Editing a minibinder against the nuclease SfsA

The starting design is a 63-residue minibinder that lays a helix across its target and pairs a strand with the target's strand edge. The target is the DNA/RNA nuclease SfsA from a Candidatus Bathyarchaeota archaeon, possibly just one domain of it.

Target sequence: MEEELINGLVGYRIIRENIRPGGSNVRLDFLLVDDGNSLYLEVKSVTHVVDGFALFPDAPTLRGKRQLLEMLKLLKDGFEAGLMFSVQRPDATYIKPNCDVDPGFANLLWVSVEKGLKIFTLKAAFAPQKNAVIIWPNEPPFSLQ

Starting binder: KKIKKFTKKEKKNLRKLFSRIAIRIYKEYNGIDDDDDDDYDTEVDEDDEKFTIYIHRSRRRRR

Structure prediction before any mutation:
Amino acid sequence: MEEELINGLVGYRIIRENIRPGGSNVRLDFLLVDDGNSLYLEVKSVTHVVDGFALFPDAPTLRGKRQLLEMLKLLKDGFEAGLMFSVQRPDATYIKPNCDVDPGFANLLWVSVEKGLKIFTLKAAFAPQKNAVIIWPNEPPFSLQ
Amino acid sequence: KKIKKFTKKEKKNLRKLFSRIAIRIYKEYNGIDDDDDDDYDTEVDEDDEKFTIYIHRSRRRRR
Repeated sequence: MEEELINGLVGYRIIRENIRPGGSNVRLDFLLVDDGNSLYLEVKSVTHVVDGFALFPDAPTLRGKRQLLEMLKLLKDGFEAGLMFSVQRPDATYIKPNCDVDPGFANLLWVSVEKGLKIFTLKAAFAPQKNAVIIWPNEPPFSLQ
Repeated sequence: KKIKKFTKKEKKNLRKLFSRIAIRIYKEYNGIDDDDDDDYDTEVDEDDEKFTIYIHRSRRRRR
């Protein structure tokens, strides 16, 4: 049995970083390719945790909403798109959108998932004594509610 | 769909992605500021033993 890293990304390799799809005004972190399938991936660092819930964003995010709109266009055009939450608080037990801070982002994220946006998660920490970054793939679980 | 074991190449590719993410995490924790990196490519060569990356076994998903 493979202890898998992230199942939905198996087979993909990085083709480009910091890419503007189709020359758009919107930058996404990665373009990944697997056997002719293209997946655009954006990674969001999440450091805000309340009562074990990691919440993104911690302030209203016009950039995040523009990125979701671009990813919806990519999905409509037959590409894959994904949003990865890099949750940098080991005390987080869930990751969910911060509806109180940016209800527009939360609603747009819900729409995007309904249209096929893939959600990935990882939990991370920096261990200064070891000068090390620690990653736990597939944690915490994501919730739209 | 058929579920396959991961090949060595597939594991290597995914670890490369994690390495790029880990570099960002390292920079954020250590105050390495890449403000306007949205408009510029920032190339950081972190494979020169600046820090260690541990990737823990993920929990099994019940699916």

The binder's helix meets a largely hydrophobic surface that includes target Leu9, Phe30, Val43, Leu122 and Phe126, while its strand makes backbone hydrogen bonds to target Asn131, Val133 and Ile135. All structures and outcomes here are computed, and experiments might show something different. Each step edits the parent, the best binder so far.

Is changing asparagine 13 to phenylalanine and isoleucine 21 to valine expected to increase affinity?

Result: No; a decrease is expected, and the parent stays. In the parent's helix, Asn13 rests against target Arg13, and Ile21 against target Val43, Met84 and Leu122. The variant cannot be placed reliably, so neither edit can be singled out.

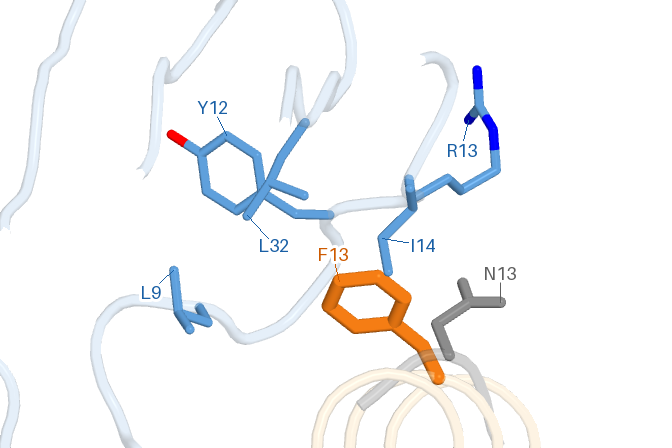
Asparagine 13 to phenylalanine near target Leu9, Tyr12 and Arg13, with the old side chain gray, the new one orange and target residues blue. These views use one predicted model apiece and draw its polar contacts as dashes; the discussion ignores those that don't recur across predictions.

Should I expect arginine 20 to lysine, with isoleucine 21 to valine, to leave binding intact or change it?

Result: Leave it intact, the model predicts; neither edit is kept. Lysine preserves arginine's positive charge, its salt bridge to target Glu17 and its contact with target Phe30. The shorter Val21 only grazes its hydrophobic neighbours. Its tolerance here suggests that the first step's loss involves Phe13.

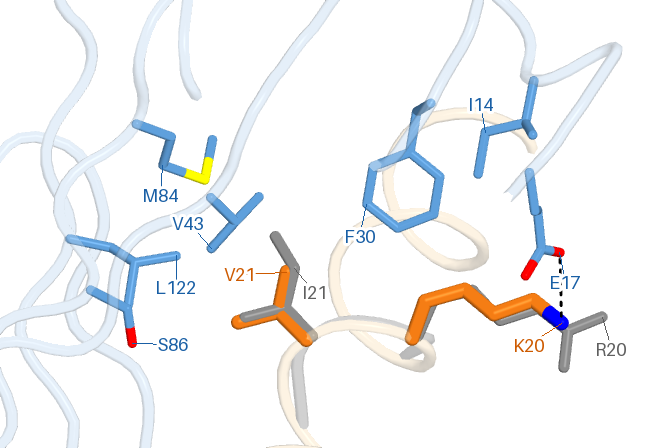
Arginine 20 to lysine and isoleucine 21 to valine, with target Glu17, Phe30, Val43 and Leu122.

Are phenylalanine 6 to aspartate, arginine 24 to glutamine and arginine 59 to isoleucine likely to strengthen binding?

Result: No, the prediction is neutral, and the parent stays. Loop residue 6 loses its hold on target Glu2 and Val10. Helix residue 24 gives up a salt bridge to target Asp29 and a hydrogen bond to the target's Val43 backbone. Residue 59 hardly engages either way. Binder Ile21 gains target Phe30, which may compensate.

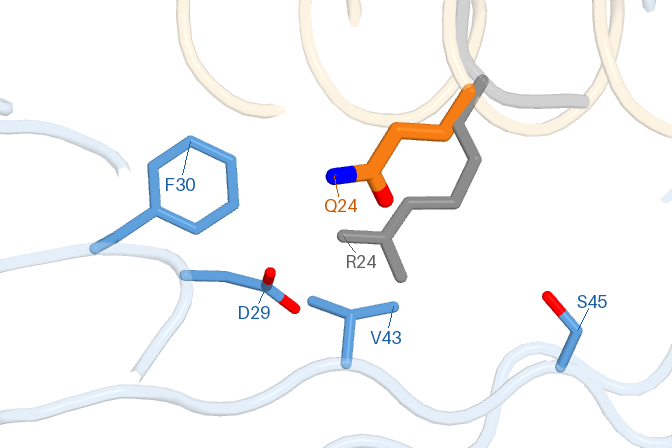
Arginine 24 to glutamine, with target Asp29, Phe30, Val43 and Ser45.

Are tyrosine 26 to histidine and tyrosine 54 to isoleucine expected to increase affinity?

Result: No; no change is expected, and both are dropped. His26 still lies against target Phe126 and Val133 and adds a hydrogen bond to target Asn131. Ile54 loses target Ala132 but keeps the backbone pairing, which needs no particular side chain.

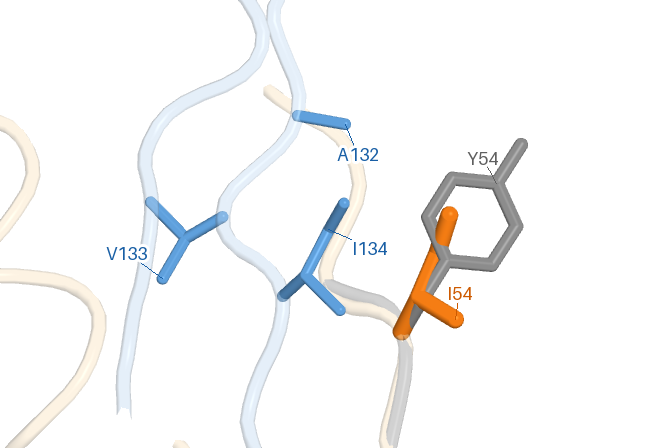
Tyrosine 54 to isoleucine, with target Ala132, Val133 and Ile134.

Should I expect arginine 57 to threonine and arginine 60 to methionine to alter binding?

Result: No, predicted binding stays intact, and the parent remains. Strand residue 57 loses its contact with target Glu3, apparently a minor one. Loop residue 60 finds no lasting partner in either form.

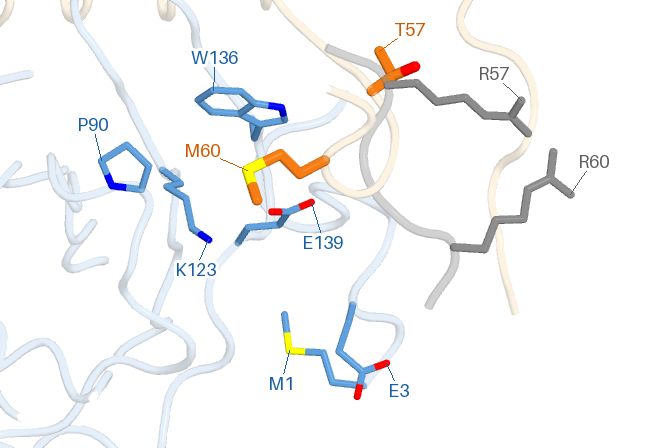
Arginine 57 to threonine and arginine 60 to methionine, with target Glu3, Trp136 and Glu139.

Are phenylalanine 18 to valine and arginine 60 to phenylalanine likely to strengthen binding?

Result: No, they are predicted to be neutral and are not kept. The helix's Phe18 reaches target Leu5, Ile6, Leu122, Ile135 and Pro137, whereas valine reaches only Leu5. Residue 60 stays disengaged. The contacts do not explain why losing so much packing costs so little.

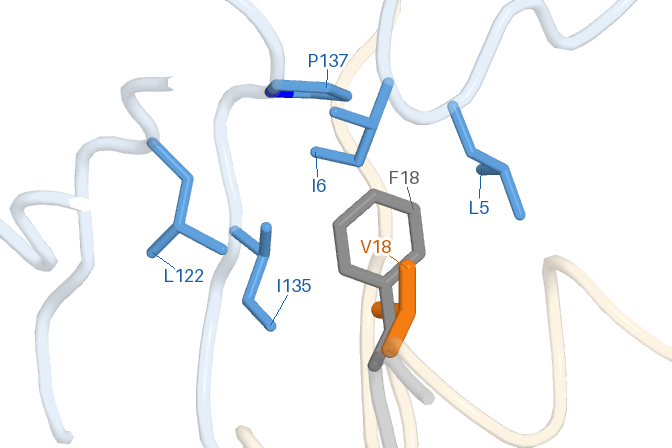
Phenylalanine 18 to valine, with target Leu5, Ile6, Leu122, Ile135 and Pro137.

Is changing glutamate 10 to aspartate, arginine 20 to serine and aspartate 37 to lysine expected to increase affinity?

Result: No; no change is expected, so the parent stays. Asp10 remains on target Val10 and now hydrogen-bonds to the target's Gly11 backbone. Ser20 replaces the salt bridge to target Glu17 with a hydrogen bond, suggesting that the charge is dispensable. Loop residue 37 loses a faint contact with target Arg27.

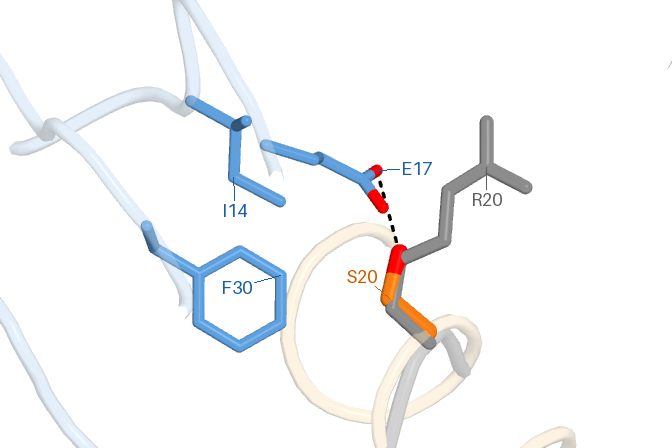
Arginine 20 to serine, with target Ile14, Glu17 and Phe30.

Should I expect asparagine 13 to phenylalanine, histidine 56 to threonine and arginine 61 to histidine to change binding?

Result: Yes, for the worse in the prediction; all are dropped. The parent's His56 pairs with the backbone of target Ile135 and leans on target Trp136, while Arg61 is free. No dependable placement emerges. Phe13 is shared with the first step, making it a suspect on this parent.

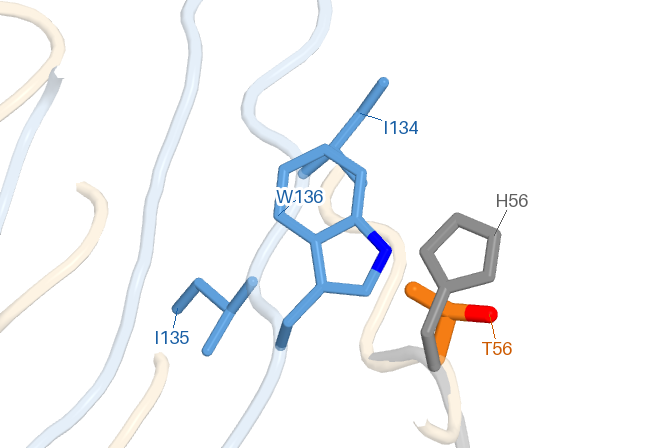
Histidine 56 to threonine, with target Ile134, Ile135 and Trp136.

Are aspartate 37 to arginine and arginine 61 to glycine likely to strengthen binding?

Result: No, the model finds them neutral, and the parent stays. Neither new loop residue holds on to the target, and the old ones did little more, so even a charge reversal seems unimportant here.

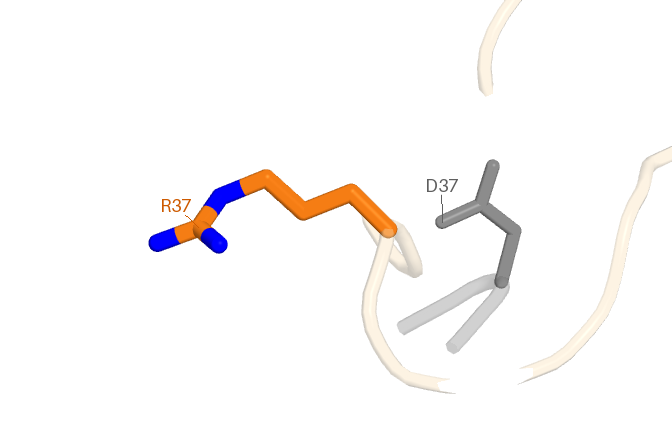
Aspartate 37 to arginine, with the parent superimposed on the variant's pose and no target residue near enough to draw.

Are leucine 17 to glycine and arginine 57 to glutamate expected to increase affinity?

Result: No; a decrease is expected, and both are dropped. Leu17 normally nestles against target Ile14, Phe30 and Leu41. The variant's position is uncertain, but glycine removes that side chain and tends to loosen helices. Glu57 might also repel target Glu3.

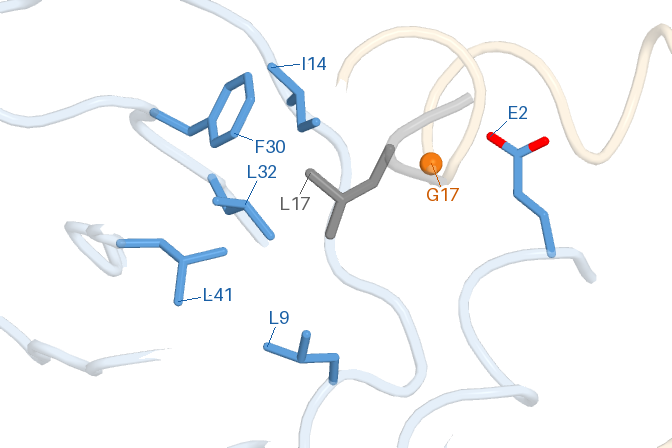
Leucine 17 to glycine, with target Leu9, Ile14, Phe30 and Leu41.

Should I expect leucine 17 to glutamine, arginine 24 to isoleucine and tyrosine 26 to leucine to leave binding intact?

Result: No, predicted binding is far worse, and the parent stays. No trustworthy complex forms in the model. Glutamine brings a polar amide to a greasy patch, Ile24 cannot bridge to target Asp29, and Leu26 removes a ring from beside target Phe126. Any of these could contribute.

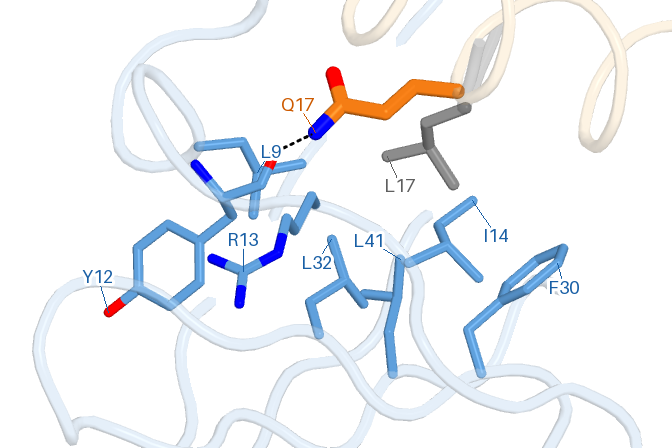
Leucine 17 to glutamine, with target Ile14, Phe30, Leu32 and Leu41.

Are leucine 17 to lysine and tyrosine 40 to glutamate likely to strengthen binding?

Result: No, they are predicted to weaken it greatly and are dropped. The variant has no settled placement. Burying lysine's charge beside target Phe30 would be costly. Tyr40, on the binder's other strand, has no lasting target contact but may support the fold.

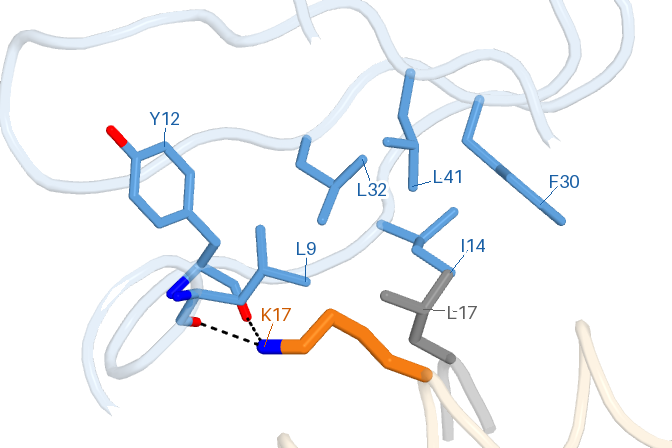
Leucine 17 to lysine, with target Leu9, Ile14, Phe30 and Leu41.

Are leucine 17 to glutamine and arginine 59 to tyrosine expected to increase affinity?

Result: No; a decrease is expected, and the parent stays. Placement is again unreliable. Arg59 only brushes target Glu139 and was replaced harmlessly before, so losing the hydrophobic Leu17 is the likelier cause.

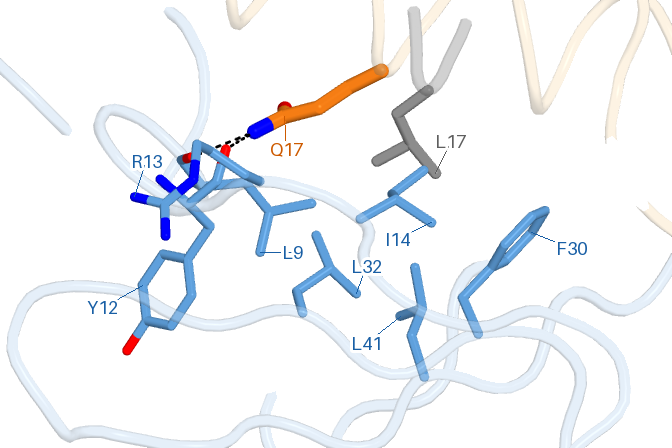
Leucine 17 to glutamine, with target Leu9, Tyr12, Ile14 and Phe30.

Should I expect arginine 24 to methionine, tyrosine 29 to glutamine and histidine 56 to isoleucine to change binding?

Result: Yes, greatly for the better in the prediction, and this becomes the parent. Met24 trades arginine's polar bonds for packing on target Phe30, which suits its flexible, nonpolar chain. Gln29 hydrogen-bonds to target Gln88 itself, where tyrosine used the backbone, and stays against target Phe126.

The pose also shifts. Residue 56 leaves target Ile135 and Trp136 to pair with target Asn131 and touch Val133, while binder Phe51 reaches target Ile134, suggesting that the strand now runs the other way. No single edit can be credited.

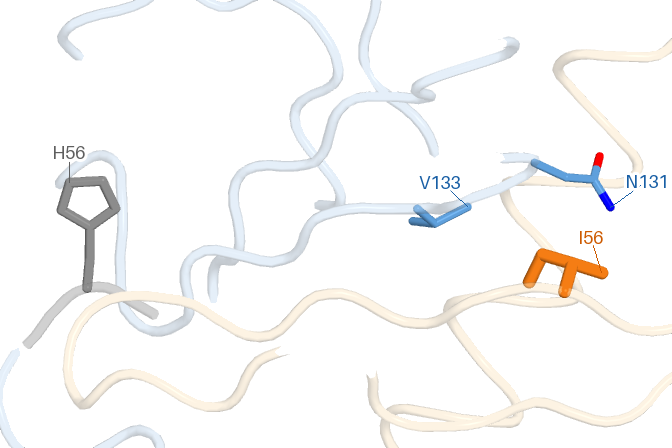
Histidine 56 to isoleucine beside target Asn131 and Val133, with the parent superimposed on the variant's pose.

Are asparagine 13 to phenylalanine and arginine 20 to leucine likely to strengthen binding?

Result: Yes, the model predicts a gain, and both carry forward. Where asparagine touched only target Arg13, the ring also meets target Leu9, Tyr12, Ile15 and Leu32. Leu20 gives up the salt bridge but lies against target Ile15, Glu17 and Phe30. Both plausibly extend the hydrophobic interface. Phe13 appeared in losing variants earlier, so its value may depend on the shifted pose or on Leu20.

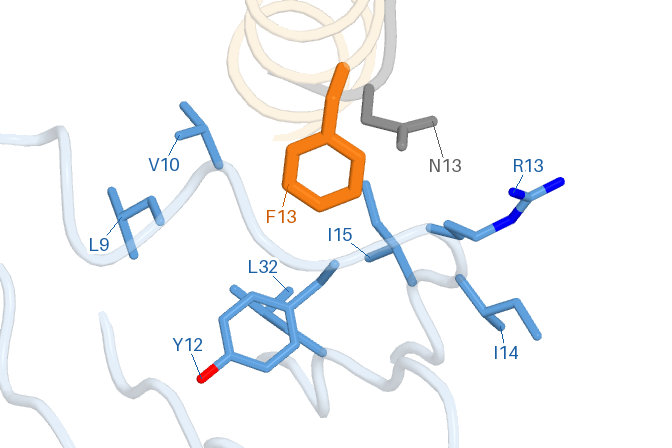
Asparagine 13 to phenylalanine, with target Leu9, Tyr12, Arg13, Ile15 and Leu32.

Are phenylalanine 13 to tyrosine, glutamate 28 to tyrosine and phenylalanine 51 to valine expected to increase affinity?

Result: No; a large decrease is expected, and the parent stays. With no credible placement, the causes are guesses. Tyr13 adds a hydroxyl among mostly nonpolar neighbours, Tyr28 may break glutamate's hydrogen bond to target Ser45, and Val51 removes the ring lying on target Pro137.

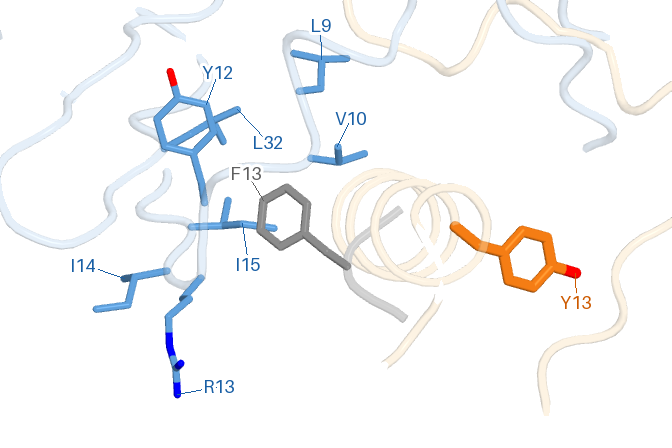
Phenylalanine 13 to tyrosine near target Leu9, Tyr12 and Leu32, with the variant superimposed on the parent's pose.

Should I expect lysine 5 to isoleucine and alanine 22 to phenylalanine to leave binding intact?

Result: No, predicted binding is far worse, and both are dropped. The model cannot seat the variant convincingly. Loop residue Lys5 has no lasting target contact, while the helix's Ala22 sits against target Val133, so crowding by the ring is the likelier explanation.

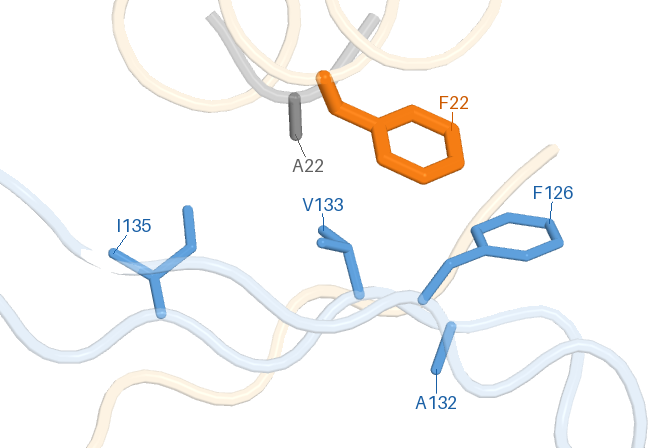
Alanine 22 to phenylalanine, with target Phe126, Ala132, Val133 and Ile135.

The best design carries Phe13, Leu20, Met24, Gln29 and Ile56. It is predicted to bind far better than the start, with a confidently modelled interface.

Final binder: KKIKKFTKKEKKFLRKLFSLIAIMIYKEQNGIDDDDDDDYDTEVDEDDEKFTIYIIRSRRRRR

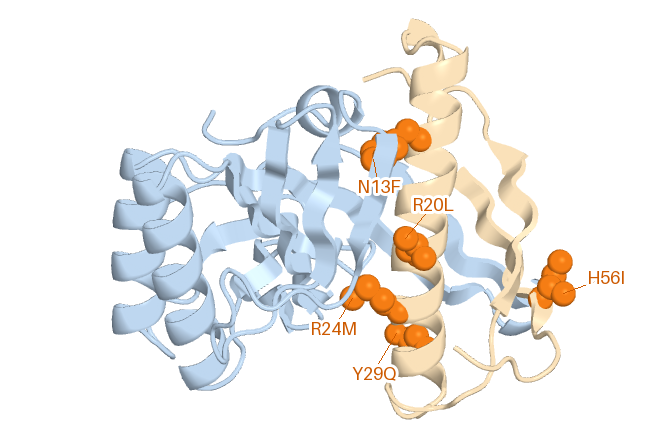
The final complex, with the target pale blue, the binder pale orange and side chains that differ from the start as orange spheres.

The predictions favor a hydrophobic helix face, with binder Phe13, Leu17, Leu20, Ile21 and Met24 covering the target around Leu9, Ile15 and Phe30. They favor a small residue at 22, and hydrogen-bonding side chains at 28 and 29 for target Ser45 and Gln88. Binder residues 51, 53 and 55 pair through their backbones with target Ile135, Val133 and Asn131. The salt bridges from 20 and 24 appear dispensable, and loop edits at 37 and 59 to 61 show no benefit. The changes to avoid are glycine, polar or charged residues at 17 and probably bulk at 22, though each was tested only alongside other edits.